# Fitting an antibody Fv to ferrous iron transport protein A

Target, ferrous iron transport protein A from Bacillota: MTLDLIKRGQCFKINRIDNETVRSQAIRFGIAEGEWLTCEEVVPAGPIVIRKNRQQIAMGRQLAKEISISLN

Starting Fv: VH: QVQLVQSGAEVKKPGASVKVSCKASGYDFIHDYIHWVRQAPGQGLEWMGETLVIPGDTTYNEKFKGKATMTRDTSTSTAYMELSSLRSEDTAVYYCTISKNPDLLLAYWGQGTLVTVSS VL: DIVMTQTPLSLSVTPGQPASISCRSSQSLVDILGKNKLEWYLQKPGQSPKLLIYKASNRASGVPDRFSGSGSGTDFTLKISRVEAEDVGVYYCFQNYQDPVTFGQGTKLEIK

Structure prediction before any mutation:
Amino acid sequence: MTLDLIKRGQCFKINRIDNETVRSQAIRFGIAEGEWLTCEEVVPAGPIVIRKNRQQIAMGRQLAKEISISLN
Amino acid sequence: QVQLVQSGAEVKKPGASVKVSCKASGYDFIHDYIHWVRQAPGQGLEWMGETLVIPGDTTYNEKFKGKATMTRDTSTSTAYMELSSLRSEDTAVYYCTISKNPDLLLAYWGQGTLVTVSS
Amino acid sequence: DIVMTQTPLSLSVTPGQPASISCRSSQSLVDILGKNKLEWYLQKPGQSPKLLIYKASNRASGVPDRFSGSGSGTDFTLKISRVEAEDVGVYYCFQNYQDPVTFGQGTKLEIK
């Protein structure tokens, strides 16, 4: 599934990001393939906020659609 | 009906190790964090670290790196914390705790395990 | 590390009277969503800690409405409008904004 479909409170792993431009942007946010993260909030009509430990990252829905994830 | 049931009190000599268990039920164990908190006698609360159950990654409070080792067994829904090279200063009650809510961190607590280190 | 400073450290209250506990953090606890990452816990004698307040002002399930939290940024307050005998214990503020997550020193509430 893609990251834009994530629900509040779910833990997930970044599988892959096929688009090179999207991958480069994700790395700048500290999001790398194979990393486990938690969804803190899904803002209605707004960003997805994910958390690595206590560090929060706000991500737009269009970028999130390009990121493949798994829940287990 | 979230439950966290910890192993019983332990009395240890200096230099030994101890492994405290925390058996979880009533929630989705594999998709959550387990935290450990200590309370020395007559003292306040101190966060020791957390384990994300899948994949088993642990983040330690720097104070407890090298002292504590946190693990878990997904098949038994049990978290573990091992303390090595015990000293009298390690005498404390140790709690496991979880939160099922991303707004919270430490919503549900085990009953605590007293570890006493004496000669 | 974020230092959490509680005042007073000890409080004796006549039943039915109000009580107020202050908590100050060494830096702002407001996250990118505007949430105050501040919680209050009560540890009754011989018991595990119990959550009272989260996000500075939200009561946890089952917590009586005589408990209220307020404040933002670095200054937070827990108020008990009418203290009851069952409120005896140690109150802790707690920040979950930055690792390591930290507690205040505690405020012991007693009935006089």

The site spans strands carrying C11, W36, T38, E40, E41, V49, R51 and Q56, and a loop carrying N53 and R54. Initially, the heavy chain covers C11, W36 and R8, the light chain's CDR-L1 covers E40, E41, V49 and Q56, and both chains reach R54.

Antibody residues always carry VH or VL, and unmarked residues are the target's. Numbering is sequential along each chain. All structures and binding changes here come from computation, not experiment. Each step is made from, and compared with, the best design so far.

## The CDR3 loops and their neighbours

Step 1. How would you describe the impact of VH L52A/D103E with VL I32V on binding?

Prediction: Strongly negative, most likely. Beforehand, VH L52 rests on C11, VH D103 forms a salt bridge with R8, and VL I32 lies against Q56 and A58. Two hydrophobic side chains shrink while an acid lengthens, which may loosen the fit. The variant has no reliable docked structure, so the cause stays open.

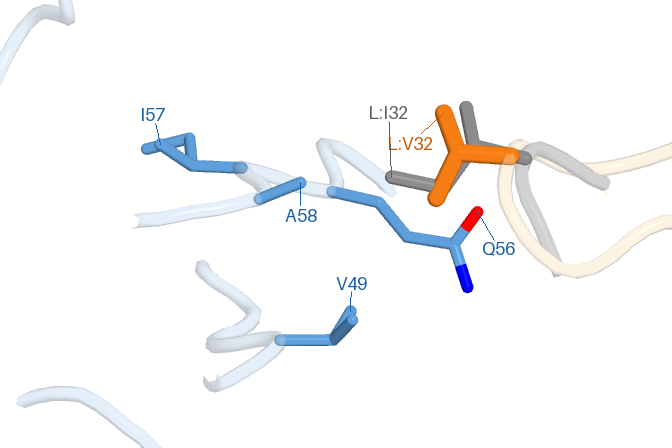
VL I32V beside V49, Q56, I57 and A58, with the old side chain gray, the new one orange and target residues blue. Here and below, any dashes link polar atoms that lie close in one sampled model; the discussion ignores those that don't recur across predictions.

Step 2. Is the VL V101P variant a stronger binder?

Prediction: No, it binds about as well. Proline sits against R54 as valine does, and VH T59 adds contact with N53. Either small nonpolar side chain seems adequate in this part of CDR-L3. Valine stays for now.

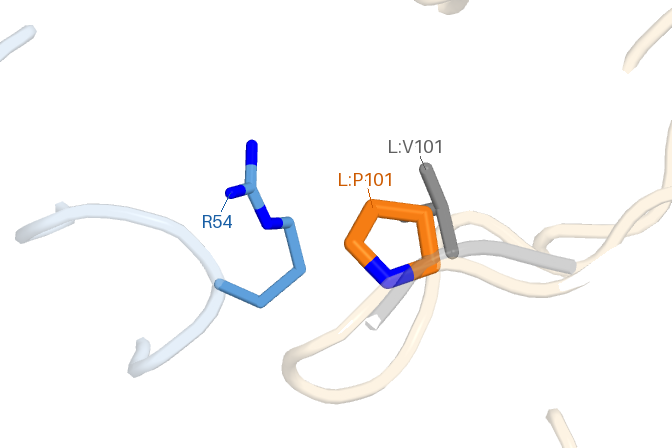
VL V101P next to R54.

Step 3. If we make VH N101L, do we lose affinity?

Prediction: No, affinity is kept. The CDR-H3 asparagine only grazes R8, whereas leucine settles onto G9 and T38. VH P102 gains a backbone hydrogen bond to R51, and VH L104 also meets R51. These extra contacts bring no clear advantage, and the substitution is not adopted.

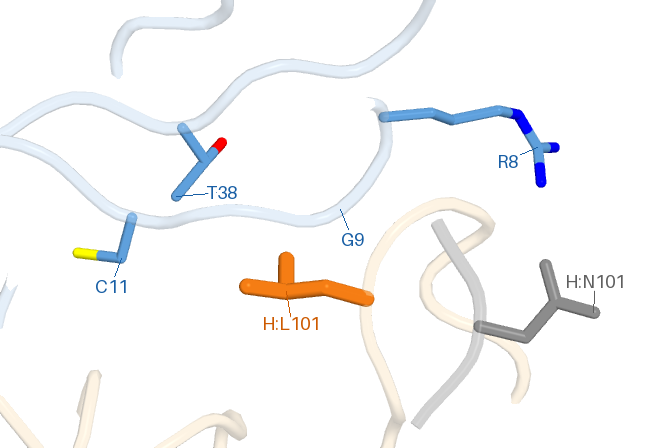
VH N101L with R8, G9, C11 and T38.

Step 4. Rate VL N96V as positive, negative, or null for affinity.

Prediction: Positive, most likely. Both side chains at this CDR-L3 position hardly reach R54. Elsewhere, VL K55 replaces VL K35 as a positive charge near R8. The contacts do not explain the gain, though valine might help support the loop. VL N96V is carried forward.

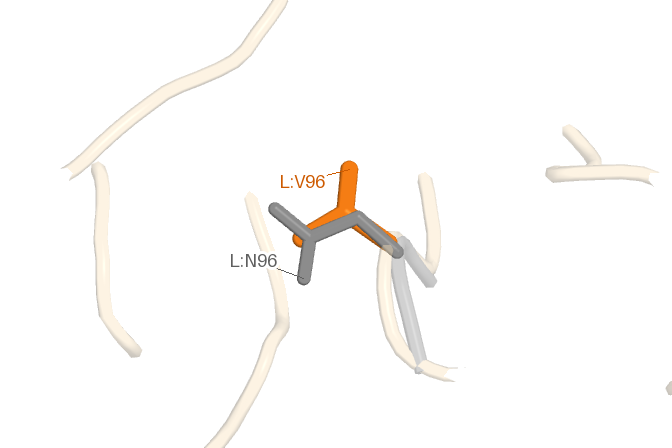
VL N96V, with no target residue close enough to draw.

## The heavy chain near C11 and W36

Step 5. How would you describe the impact of VH L52Y/I54T with VL D31S on binding?

Prediction: Very negative, most likely. VH L52 and VH I54 provide nonpolar cover for W36, while VL D31 hydrogen-bonds to Q56. No dependable binding arrangement emerges for the variant. A bulky tyrosine and a more polar threonine may suit the tryptophan surface poorly, but the serine could also be responsible.

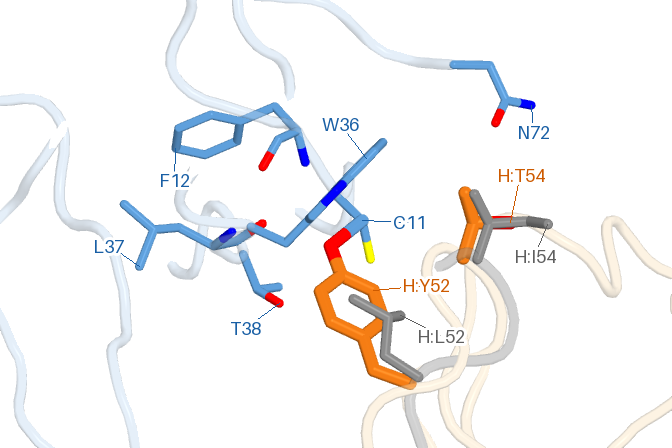
VH L52Y/I54T near C11, F12, W36, T38 and N72.

Step 6. Is the VH P102L variant a stronger binder?

Prediction: No, it's a weaker binder. Leucine keeps proline's contacts with R8 and G9, and neighbouring VH N101 gains hydrogen bonds to T38 and R51. However, the VH D103 salt bridge to R8, the VH Y33 hydrogen bond to T38 and the VH L52 contact with C11 disappear. In these surroundings, replacing the rigid proline seems to shift CDR-H3 at a net cost.

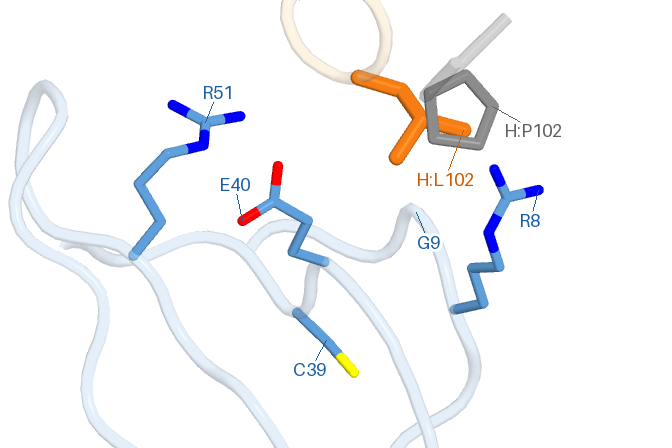
VH P102L with R8, G9, E40 and R51.

Step 7. If we make VH H31T with VL Y97D/Q98Y, do we lose affinity?

Prediction: Yes, affinity falls. VH H31 lies against N72 and hydrogen-bonds to its backbone, while the shorter threonine merely brushes C11. VH Y33 also lets go of T38, and VH L52 of C11. Both VL positions remain marginal to R54. Losing the histidine's reach is a plausible cause, although untested alone.

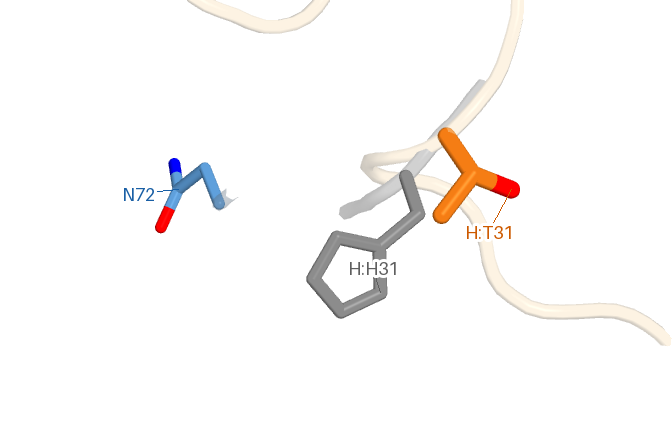
VH H31T beside N72.

## CDR-L1 and the surface around E40

Step 8. Rate VH D57N with VL D31E/K37R as positive, negative, or null for affinity.

Prediction: Strongly negative, most likely. VL E31 keeps the aspartate's hydrogen bond to Q56 and its proximity to the like-charged E40. VL R37 keeps the lysine's salt bridge to E40. VH position 57 loses a faint touch on W36, and the VH Y33 and VH L52 contacts with T38 and C11 go. These changes hardly explain so large a drop, but preserving charge evidently does not guarantee a fit.

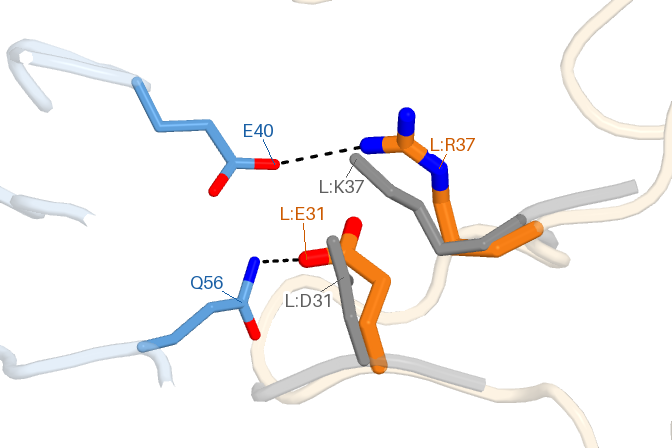
VL D31E/K37R facing E40 and Q56.

Step 9. How would you describe the impact of VH Y33M with VL D31E/K37N on binding?

Prediction: Sharply negative, most likely, with no trustworthy model of the complex. Methionine lacks the hydroxyl that VH Y33 offers T38, and asparagine cannot replace the VL K37 salt bridge to E40. Removing that positive charge while lengthening a nearby acid could increase repulsion from E40.

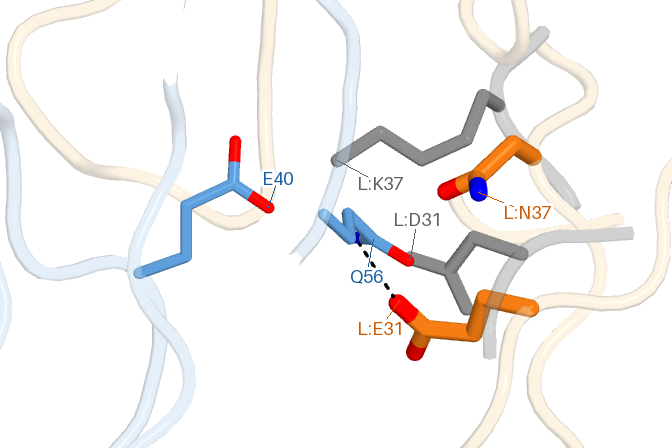
VL D31E/K37N near E40 and Q56.

Step 10. Is the VL I32F/L33Y/V101N variant a stronger binder?

Prediction: No, it's a much weaker binder. VL I32 and VL L33 together cover V49, E41, Q56 and A58, and VL V101 lies against R54. The variant's placement is uncertain. Two aromatic rings may crowd the CDR-L1 patch, and asparagine takes nonpolar surface away from R54.

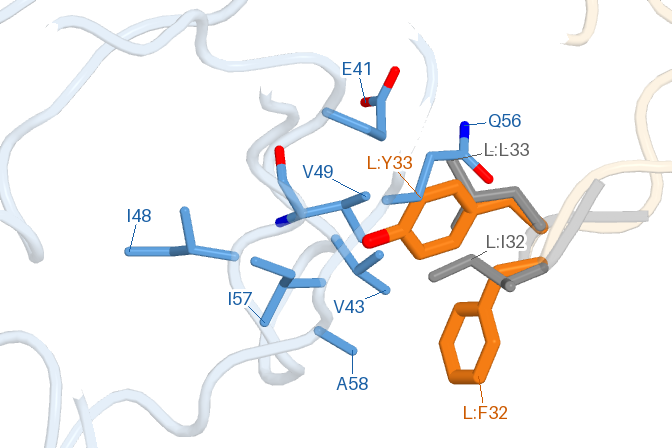
VL I32F/L33Y laid onto the earlier design's pose, near E41, V49, Q56 and A58.

Step 11. If we make VH D57L/D103E with VL K37R, do we lose affinity?

Prediction: Yes, affinity falls steeply. The salt bridges to R8 and E40 survive, but the longer VH E103 also approaches the negative E41. VH L57 finds no lasting partner, VH H31 no longer rests on N72, and VH Y33 loses T38. As in step 8, VL K37R accompanies the loss of VH D57, so their effects cannot be separated.

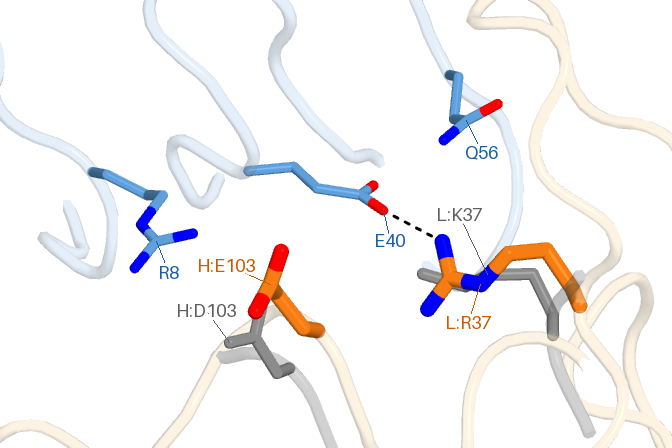
VL K37R and VH D103E with R8, E40 and Q56.

## CDR-H2, CDR-H3 and the R54 loop

Step 12. Rate VH P55D/N101L with VL V101P as positive, negative, or null for affinity.

Prediction: Positive, most likely. VH L101 covers G9, C11 and T38, where asparagine has no stable contact. VH D55 still touches W36, and VL P101 still touches R54. VH D57 gains a salt bridge to the target's K52 and VH E50 a hydrogen bond to N53, while VH Y33 releases T38 and VH L52 releases C11.

VH N101L and VL V101P are each neutral in earlier steps, so the benefit may come from VH P55D, the combination or the changed background. All three are carried forward.

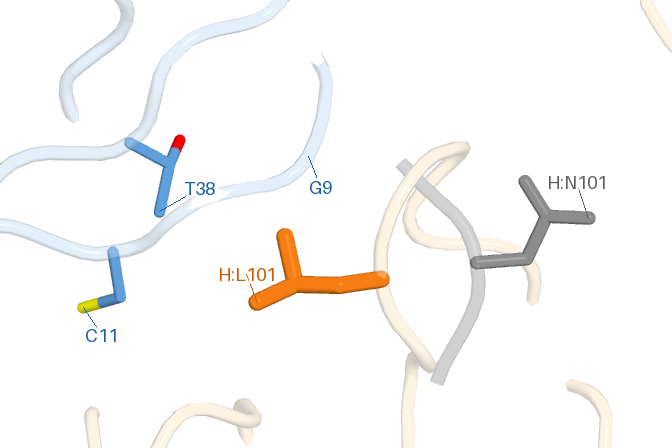
VH N101L with G9, C11 and T38, the old binder laid onto the new pose.

Step 13. How would you describe the impact of VH E50R/D55I with VL L33W on binding?

Prediction: Heavily negative, most likely, and no convincing complex forms in the model. VH E50 pairs with R54 and hydrogen-bonds to N53, so arginine would turn attraction into repulsion. Tryptophan may also be too large for the place VL L33 occupies on E41 and V49, and isoleucine changes the contact with W36. Any of these could contribute.

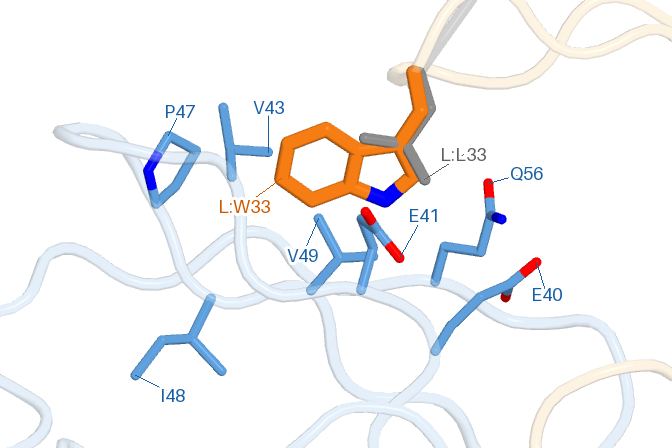
VL L33W laid onto the earlier design's pose, near E40, E41, V49 and Q56.

## The CDR1 loops and the T38 surface

Step 14. Is the VL I32L variant a stronger binder?

Prediction: No, it binds about as well. Leucine gives up A58 but keeps V49, Q56 and the backbone hydrogen bond to Q56. That bond does not use the side chain, which may explain why either isomer serves. The best design so far is unchanged.

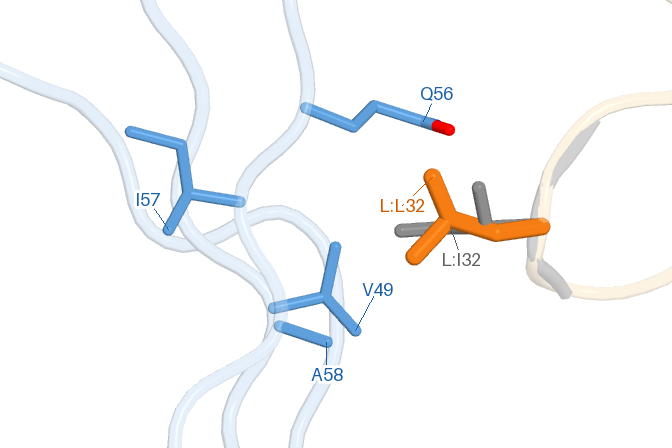
VL I32L beside V49, Q56, I57 and A58.

Step 15. If we make VH D28N, do we lose affinity?

Prediction: No, affinity is kept. Neither side chain at this CDR-H1 position engages the target consistently, so its charge seems to matter little. Aspartate stays.

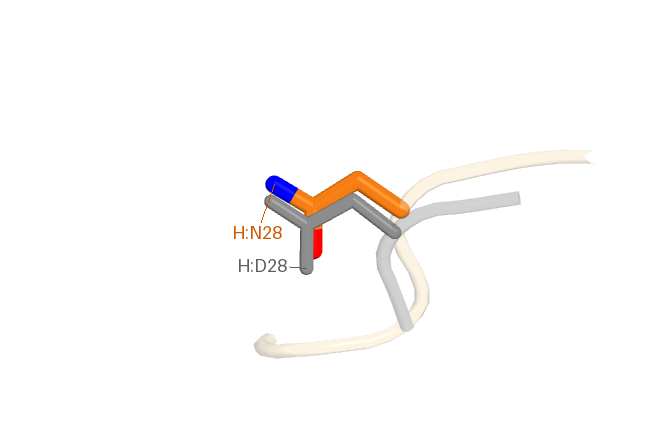
VH D28N, with no target residue within drawing range.

Step 16. Rate VH Y33L/P102L with VL I32L as positive, negative, or null for affinity.

Prediction: Positive, most likely. VH Y33 by now only skims N53, and its replacement makes no regular contact. VH position 102 moves from R8 onto G9 and T38, and both VH L101 and VH L102 form backbone hydrogen bonds to R51. VH H31 and VH L52 meet W36 as VH D55 leaves it. VL L32 holds on to Q56, while the VH D103 salt bridge to R8 is lost.

VH P102L is unfavorable in step 6, so context appears to matter. The neighbouring leucine or the removal of the tyrosine may let CDR-H3 settle differently. All three substitutions are carried forward.

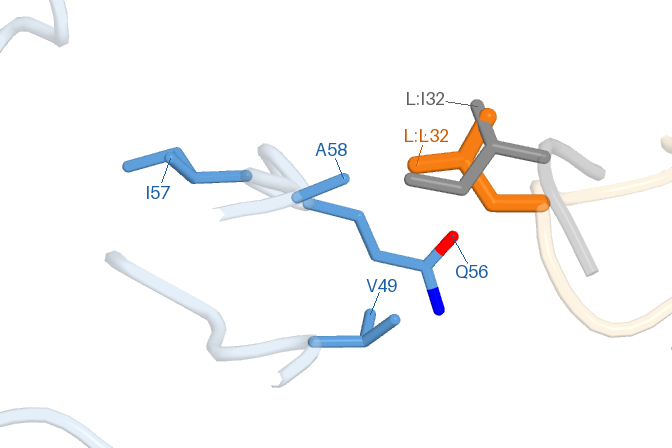
VL I32L with V49, Q56, I57 and A58.

Step 17. How would you describe the impact of VH L101N on binding?

Prediction: Negative, most likely. Asparagine keeps the backbone bond to R51 and hydrogen-bonds to T38, but gives up leucine's packing on C11 and T38. VH D55 regains W36, and VL L33 loses E40. Nonpolar cover seems worth more than the added hydrogen bond in this version of the loop, although the two residues tie in step 3. Leucine stays.

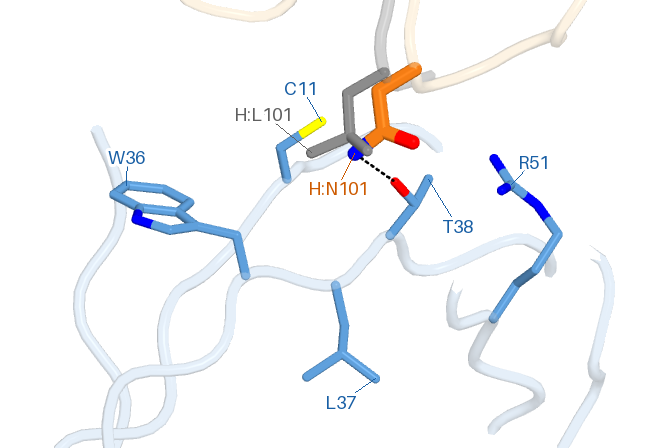
VH L101N with C11, W36, L37, T38 and R51.

## The whole interface

The best design overall comes from step 16. It carries VH Y33L/P55D/N101L/P102L and VL I32L/N96V/V101P, and is predicted to bind far better than the start, with a confidently modelled interface.

Final Fv: VH: QVQLVQSGAEVKKPGASVKVSCKASGYDFIHDLIHWVRQAPGQGLEWMGETLVIDGDTTYNEKFKGKATMTRDTSTSTAYMELSSLRSEDTAVYYCTISKLLDLLLAYWGQGTLVTVSS VL: DIVMTQTPLSLSVTPGQPASISCRSSQSLVDLLGKNKLEWYLQKPGQSPKLLIYKASNRASGVPDRFSGSGSGTDFTLKISRVEAEDVGVYYCFQVYQDPPTFGQGTKLEIK

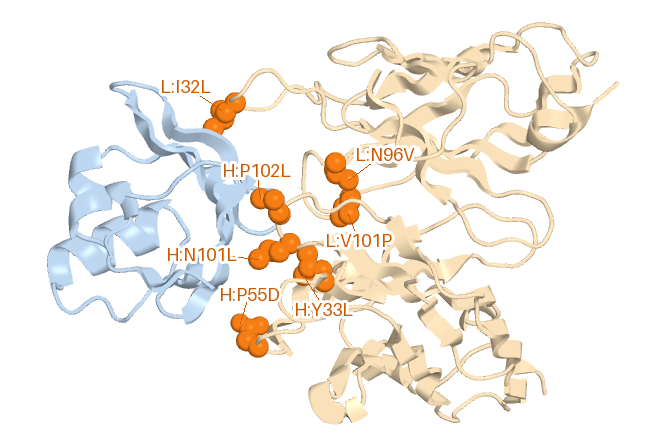
The final complex, with the target pale blue, the binder pale orange and side chains that differ from the start as orange spheres.

The predictions favor a hydrophobic CDR-H3, with leucines at VH 101 and 102 covering G9, C11 and T38 while their backbone bonds to R51. Leucine at VH 102 is favored only in combination. VH H31, VH L52 and VH I54 cover W36. The acids VH E50 and VL D99 pair with R54, which is flanked by VH L104 and a small nonpolar residue at VL 101. In CDR-L1, the favored arrangement is aspartate at VL 31 and leucine or isoleucine at VL 32 against Q56, with leucine at VL 33 over E40, E41 and V49. Valine at VL 96 helps with almost no target contact.

The predictions argue against aromatics at VL 32 and 33, a positive charge at VH 50, smaller or more polar replacements at VH 52 and 54, and longer charged side chains at VL 31, VL 37 and VH 103. Each of these warnings rests on combined substitutions, so no single position is shown to be at fault.